# Mutating a minibinder against a DNA base-flipping protein

The target was a DNA base-flipping protein from Enterobacterales.

Target sequence: MDSYDSSPEPLPDTFPVRVWQIVASIPEGYVTTYGDVARLAGSPRAARQVGGVLRRLPEGSTLPWHRVVNRHGAISLTGPDLQRQRQALLSEGVQVSGSGKIDMQKYRWIY

Starting binder: SAERRRKLIEAFYEIYLFEIEEEGGGPNPRERALRMALRTVESMERRQRAGLFPVPFLDPADLQ

Computed backbone of the complex, before any changes:
Amino acid sequence: MDSYDSSPEPLPDTFPVRVWQIVASIPEGYVTTYGDVARLAGSPRAARQVGGVLRRLPEGSTLPWHRVVNRHGAISLTGPDLQRQRQALLSEGVQVSGSGKIDMQKYRWIY
Amino acid sequence: SAERRRKLIEAFYEIYLFEIEEEGGGPNPRERALRMALRTVESMERRQRAGLFPVPFLDPADLQ
């Protein structure tokens, strides 16, 4: 028995927590958009705020933020950061162009 | 799977611990972060077992 299982404390219910849960649920080999995450989190106009939540993740986080791209099906980062996200997606079998574009018809998460 | 569960707990633990320390800490930050991570994953698992989407606040009609 895990001693933490008996806590009466309610589960945290904040926008960042909802974003983390949605992003953690994106399966390997798929992507979604900041707007999709915002809508799934209950705040459909908050796509920029999703970006802020993911940007504040601790360095080295294993949350799969690399599976989140912009509304055009592209990586929003530039330079070395773009290449880091691109390589993470390539390693999961997602085709990504040199400029960070993804075929959303093929790779967009359908839940 | 047990491996996926462990990875999720670790990911949430690191995020919660980071946030607690950013806000000035307080007592037992590692214990509090672990408790929050475990409850987050348990909530996701309960919804998945019930056939619901993993995030507790989504109305399926809003996904159409």
């Amino acid at each position: 028995m895990d001693s933490y299982d008996s806590s009466p404390e309610p589960l945290p219910d904040t926008f960042p927590v909802r974003v983390w849960q949605i992003v953690a649920s994106i399966p390997e080999g798929y992507v979604t958009t900041y707007g999709d995450v915002a809508r799934l989190a209950g705040s459909p106009r908050a796509a920029r705020q999703v970006g802020g939540v993911l940007r504040r993740l601790p360095e080295g986080s294993t949350l799969p933020w690399h599976r989140v791209v912009n509304r055009h099906g592209a990586i929003s980062l530039t330079g070395p950061d773009l290449q880091r996200q691109r390589q993470a997606l390539l390693s999961e079998g997602v085709q990504v162009s040199g400029s960070g574009k993804i075929d959303m018809q093929k790779y967009r998460w359908i839940y | 799977s047990a491996e996926r569960r462990r990875k999720l707990i670790e990911a949430f633990y690191e995020i919660y611990l980071f946030e607690i320390e950013e806000e000035g800490g307080g007592p037992n930050p590692r214990e509090r972060a672990l408790r929050m991570a475990l409850r987050t994953v348990e909530s996701m698992e309960r919804r998945q077992r019930a056939g619901l989407f993993p995030v507790p606040f989504l109305d399926p009609a809003d996904l159409q």

All structures and binding effects described here were computed, and none was measured in an experiment.

## Design 1: I15K + L34R

In the starting binder, the first template for mutation, I15 on helix 1 nestled among target W20, L57, P58 and L63. Binder L34, on helix 2, had no lasting contact. The pair was predicted to weaken binding and was dropped. No reliable bound structure emerged, plausibly because lysine brought a charge into a hydrophobic patch.

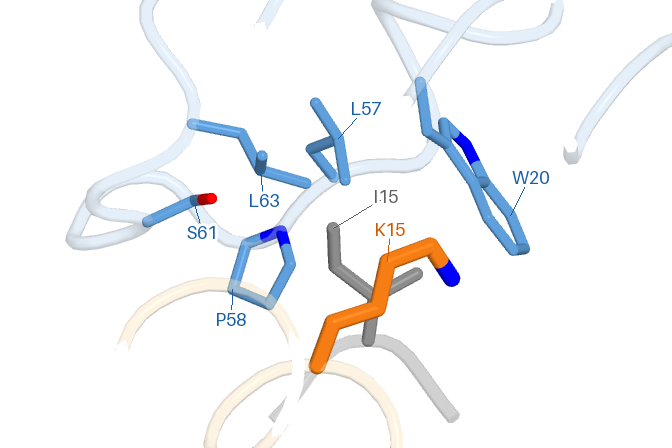
I15K, with the old side chain in gray, the new one in orange, and target W20, L57, P58 and L63 in blue. Only one of the repeated predictions is pictured each time, with dashes for its possible hydrogen bonds; only those that persist from model to model count as bonds in the text.

## Design 2: I15Y + M44A

Binder I15 changed again, alongside M44, which lay against target Q21 from helix 2. The predicted loss was large, so the template stayed. The model could not place this binder convincingly. Tyrosine may have crowded the patch, while alanine probably fell short of Q21.

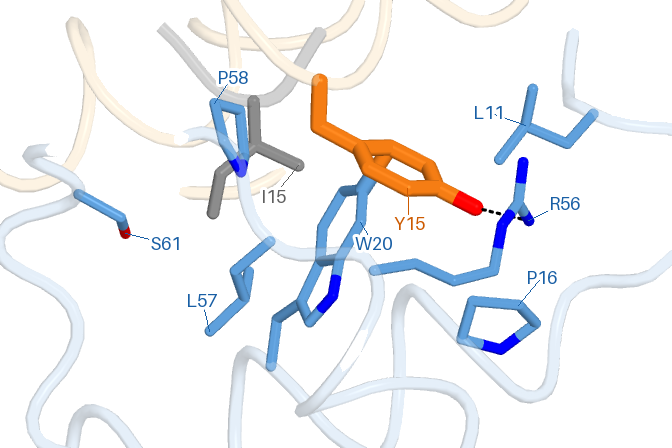
I15Y beside target W20, L57 and P58.

## Design 3: A11H + L38R + L63F

Binder A11 grazed target T62 and L63, binder L38 had no regular partner, and the binder's own L63, in its tail loop, brushed target L40. The calculation strongly disfavored the trio. It gave no dependable pose, and such light original contacts do not explain the loss.

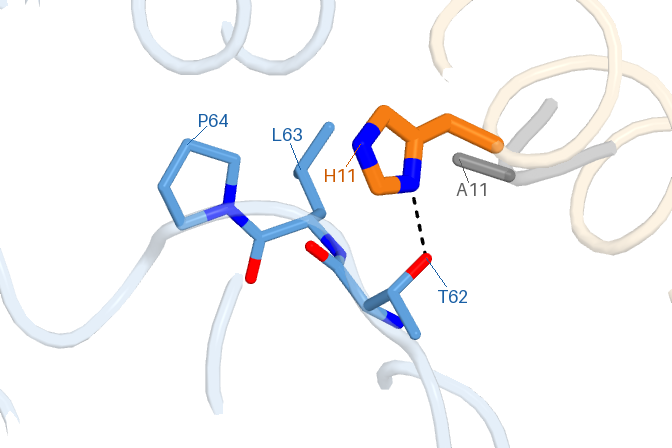
A11H near target T62, L63 and P64.

## Design 4: F18H + L58A

Binder F18, on helix 1, rested on target P58, and L58 in the tail leaned on target L40. This design was predicted to bind far better and became the template.

H18 kept the P58 contact with a smaller, more polar ring, while A58 only skimmed the target. The tail's contacts shifted: F53 left target W109 and Y111 for S25, P54 reached target W109, and F57 reached target A41. The tail may have settled more comfortably, but neither mutation was tested alone.

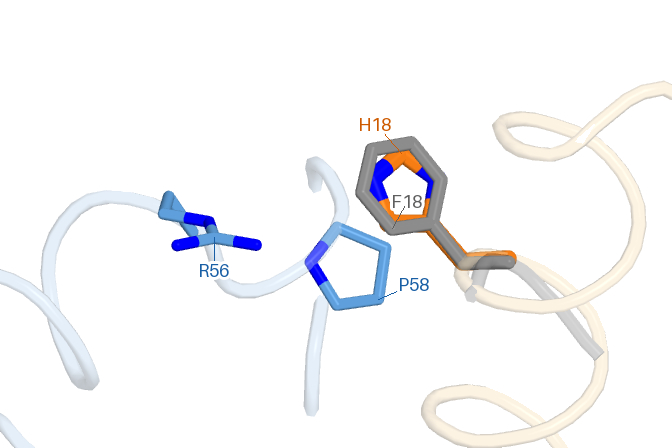
F18H with target R56 and P58.

## Design 5: E14T + P54N + F57E

Binder E14 lightly touched target P58. In the tail, P54 lay on target W109 and Y111, and F57 on target R18, I22 and A41. The result was a large predicted loss. T14 still grazed P58, but N54 and E57 held no contacts, suggesting that polar side chains were poor substitutes for the tail's nonpolar rings.

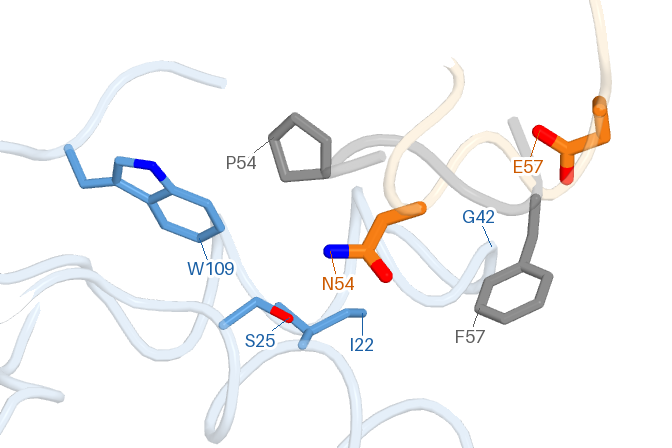
F57E + P54N with target I22, S25 and W109, the old binder superimposed on the new pose.

## Design 6: E22Q + D62E

Binder E22, on helix 1, had no consistent partner, and D62 in the tail just reached target R39. Predicted binding was essentially unchanged, and the template was kept. Neither new residue engaged the target, as might be expected of mild changes at the periphery.

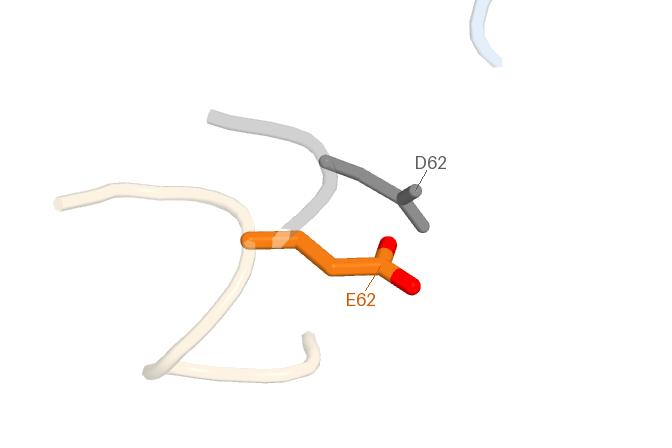
D62E, with no target residue near enough to show.

## Design 7: F12R + Y16F + M44I

On helix 1, binder F12 covered target W20 and Q21, and binder Y16 met target V17 and W20. Binder M44 also touched Q21. By the model, the variant was much less likely to bind, and its placement was uncertain. Putting a charge beside W20 is a likely cause, although the other mutations may have contributed.

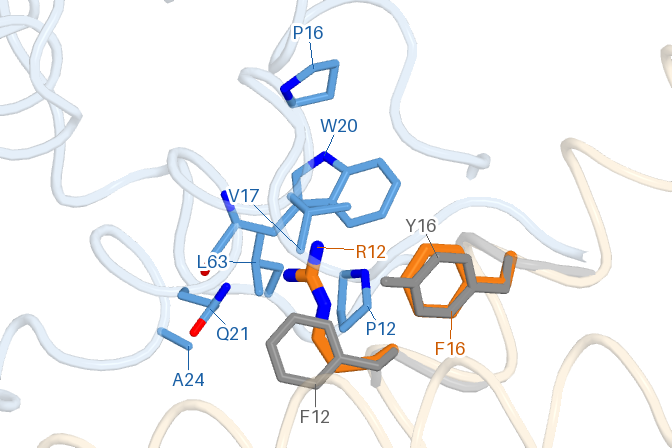
F12R + Y16F overlaid on the template's pose, with target V17, W20 and Q21.

## Design 8: E23Q + R47L + A58L

Binder E23 on helix 1 and R47 on helix 2 made no sustained contact, while A58 skimmed target R39, L40 and G42. The calculation favored this combination, which became the template.

None of the new side chains held the target, so the effect was probably indirect. Binder R4 gained a hydrogen bond to the backbone of target A24, binder F12 reached A24 too, and the backbone of binder T40 hydrogen-bonded to target Q21. Some packing was lost elsewhere. Leucine's return suggests that A58 was dispensable.

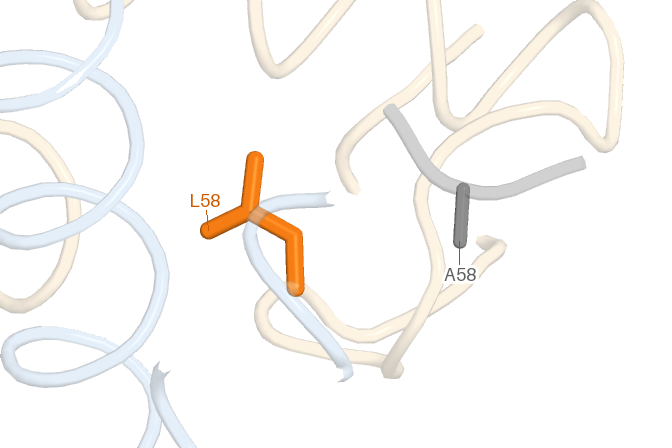
A58L, with the old binder superimposed on the new pose and no target residue in range.

## Design 9: R4Y + E14A + F53D

In the new template, R4 and E14 hydrogen-bonded to the target backbone at A24 and T62, respectively, and F53 sat against target Q21. These mutations were predicted to weaken binding sharply. No clear pose remained, perhaps because helix 1 lost polar anchors as the tail traded a ring for a charge.

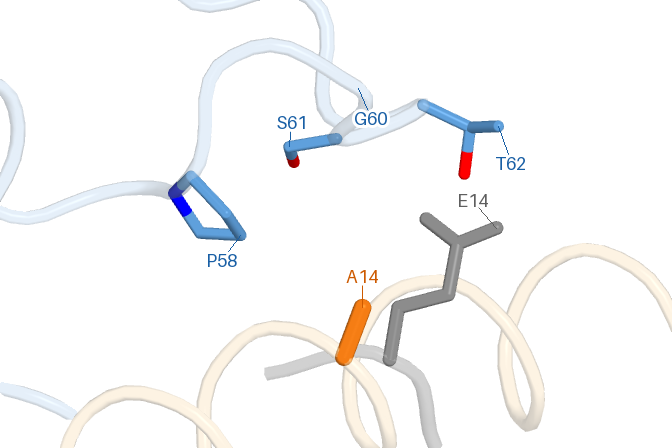
E14A beside target G60, S61 and T62.

## Design 10: F12K + Y16E + F53L

Binder F12 spanned target W20, Q21 and A24, with binder Y16 also on W20 and binder F53 on Q21. Predicted binding was far worse, with no trustworthy complex to inspect. Charged side chains probably made poor neighbors for the tryptophan's broad nonpolar face.

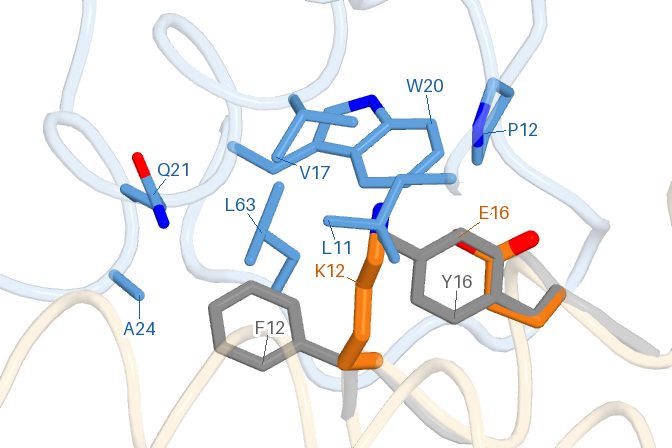
F12K + Y16E overlaid on the template's pose, with target W20, Q21 and A24.

## Design 11: I15Q + M44R

Binder I15 still occupied the patch around target W20 and L57, and binder M44 still met target Q21. The pair was heavily disfavored by the calculation, which could not settle on a pose. Every polar replacement for I15 had now accompanied a loss, suggesting a need for hydrophobic packing, though each came with a second mutation.

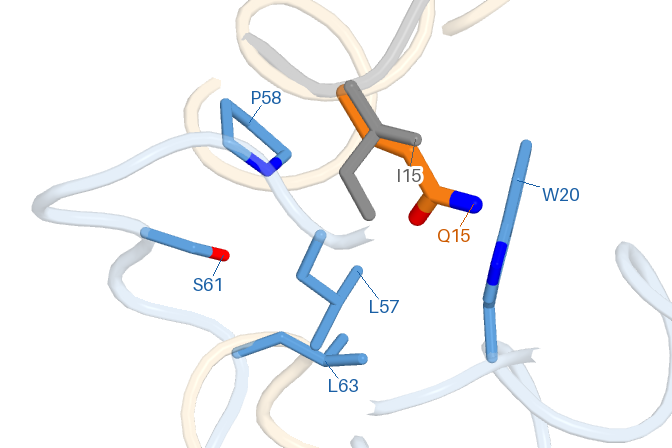
I15Q overlaid on the template's pose, among target W20, L57, P58 and L63.

## Design 12: Y16I + F53S + F57Q

These three binder aromatics touched target W20, Q21 and S25, respectively. Replacing them brought a steep predicted loss. The binder shifted, and although I16 stayed on W20, S53 and Q57 disengaged. A new salt bridge from binder E19 to target R56 apparently could not offset the lost tail packing.

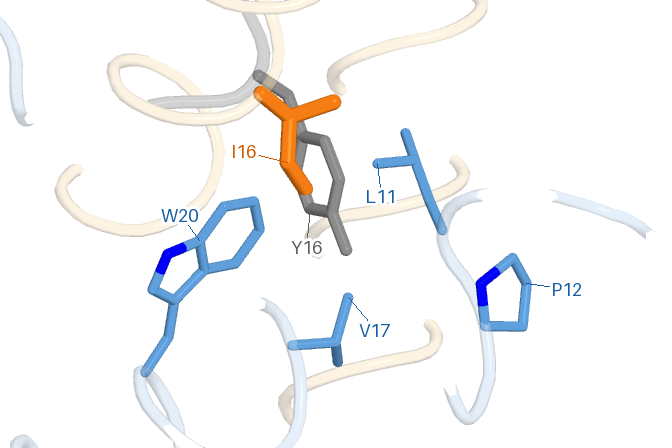
Y16I near target P12, V17 and W20.

## Design 13: R35S + M44S + F57H

On helix 2, binder R35 had no stable partner and M44 contacted target Q21, while the tail's F57 lay on target S25. The model judged this design far less likely to bind. S44 hydrogen-bonded to Q21, but H57 lost contact, and binder V55 left target L40 and W109. Again, a new polar interaction seemed a poor trade for packing.

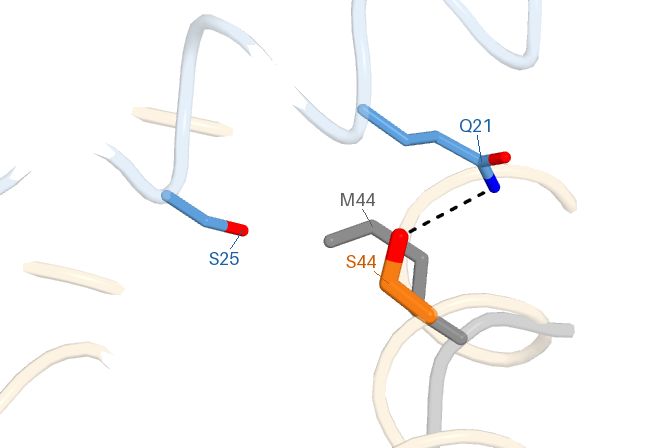
M44S with target Q21 and S25.

## Design 14: A11D + E14I + V55D

Binder A11 abutted target L63, and binder E14 hydrogen-bonded to target T62's backbone. The tail's V55 sat among target L40, W109 and Y111. Binding was predicted to weaken greatly. D11 hydrogen-bonded to T62 and I14 met target G60, but D55 came away from its hydrophobic partners, likely because burying a carboxylate is costly.

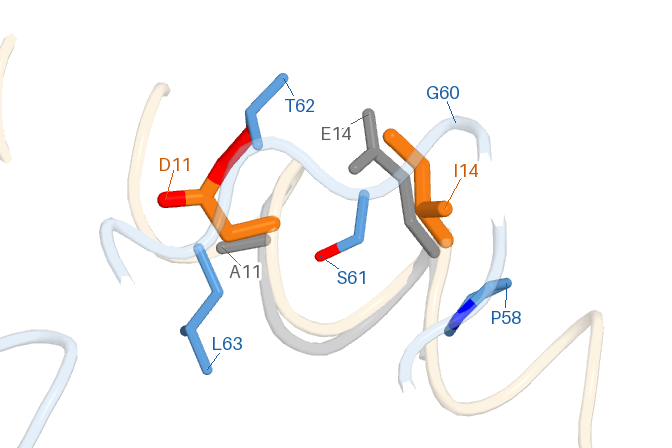
E14I + A11D beside target G60, T62 and L63.

## Design 15: M36K + T40L + F53L

From helix 2, M36 touched target P12 and T40 engaged target Q21, as did the tail's F53. The calculation strongly disfavored the changes. Binder K36 lost P12, binder L40 lay against target V17 and W20 instead of Q21, and binder L53 only brushed Q21. Helix 1 also shed contacts, so the damage may have been spread across the interface.

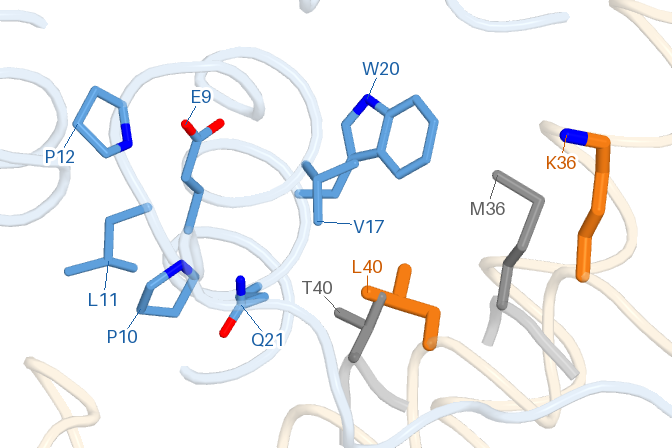
T40L + M36K with target P12, V17, W20 and Q21.

## Design 16: Y16I + R32S

Binder Y16 rested on target W20, and R32 on helix 2 formed a salt bridge with target E9. Predicted binding hardly moved, and the template stayed. I16 preserved the W20 contact, while S32 had no partner. The salt bridge thus appeared expendable, and the tolerance of Y16I points to the tail mutations as the trouble in design 12.

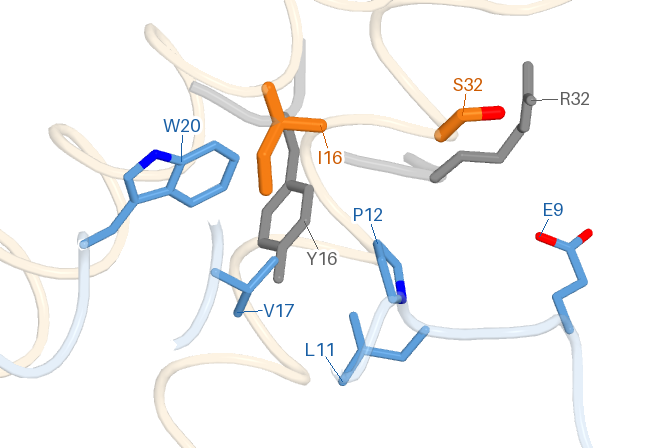
Y16I + R32S with target E9, V17 and W20.

## The final binder

Design 8 was the best overall, predicted to bind far better than the start. It carried F18H + E23Q + R47L, with position 58 back to leucine.

Final sequence: SAERRRKLIEAFYEIYLHEIEEQGGGPNPRERALRMALRTVESMERLQRAGLFPVPFLDPADLQ

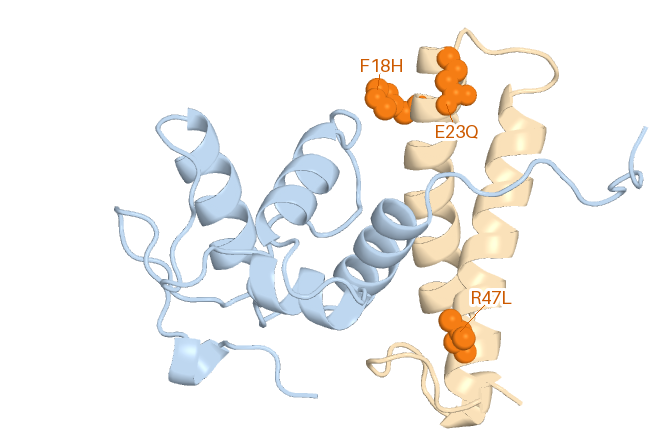
The final complex, with the target in pale blue, the binder in pale orange and side chains that differ from the start as orange spheres.

## What this target wants

Because mutations came in groups, preferences at single positions are inferences. The predictions favor a hydrophobic face on helix 1, with F12 and I15 covering target W20 and its surroundings. Binder position 16 accepted tyrosine or isoleucine, and histidine at 18 suited target P58. Binder R4 and E14 added hydrogen bonds to the target backbone, although design 16 lost the R4 bond without evident cost.

The predictions also favor keeping binder M36 on target P12, and binder T40, M44 and F53 around target Q21. The tail did best with nonpolar side chains: P54 and V55 at the target's I22, L40, W109 and Y111 surface, and F57 on target S25.

By the model, the changes to avoid are charges at binder positions 12 and 15, polar or oversized replacements for I15, and polar substitutions at 53, 54, 55 and 57. New hydrogen bonds or salt bridges did not rescue designs with such tail substitutions.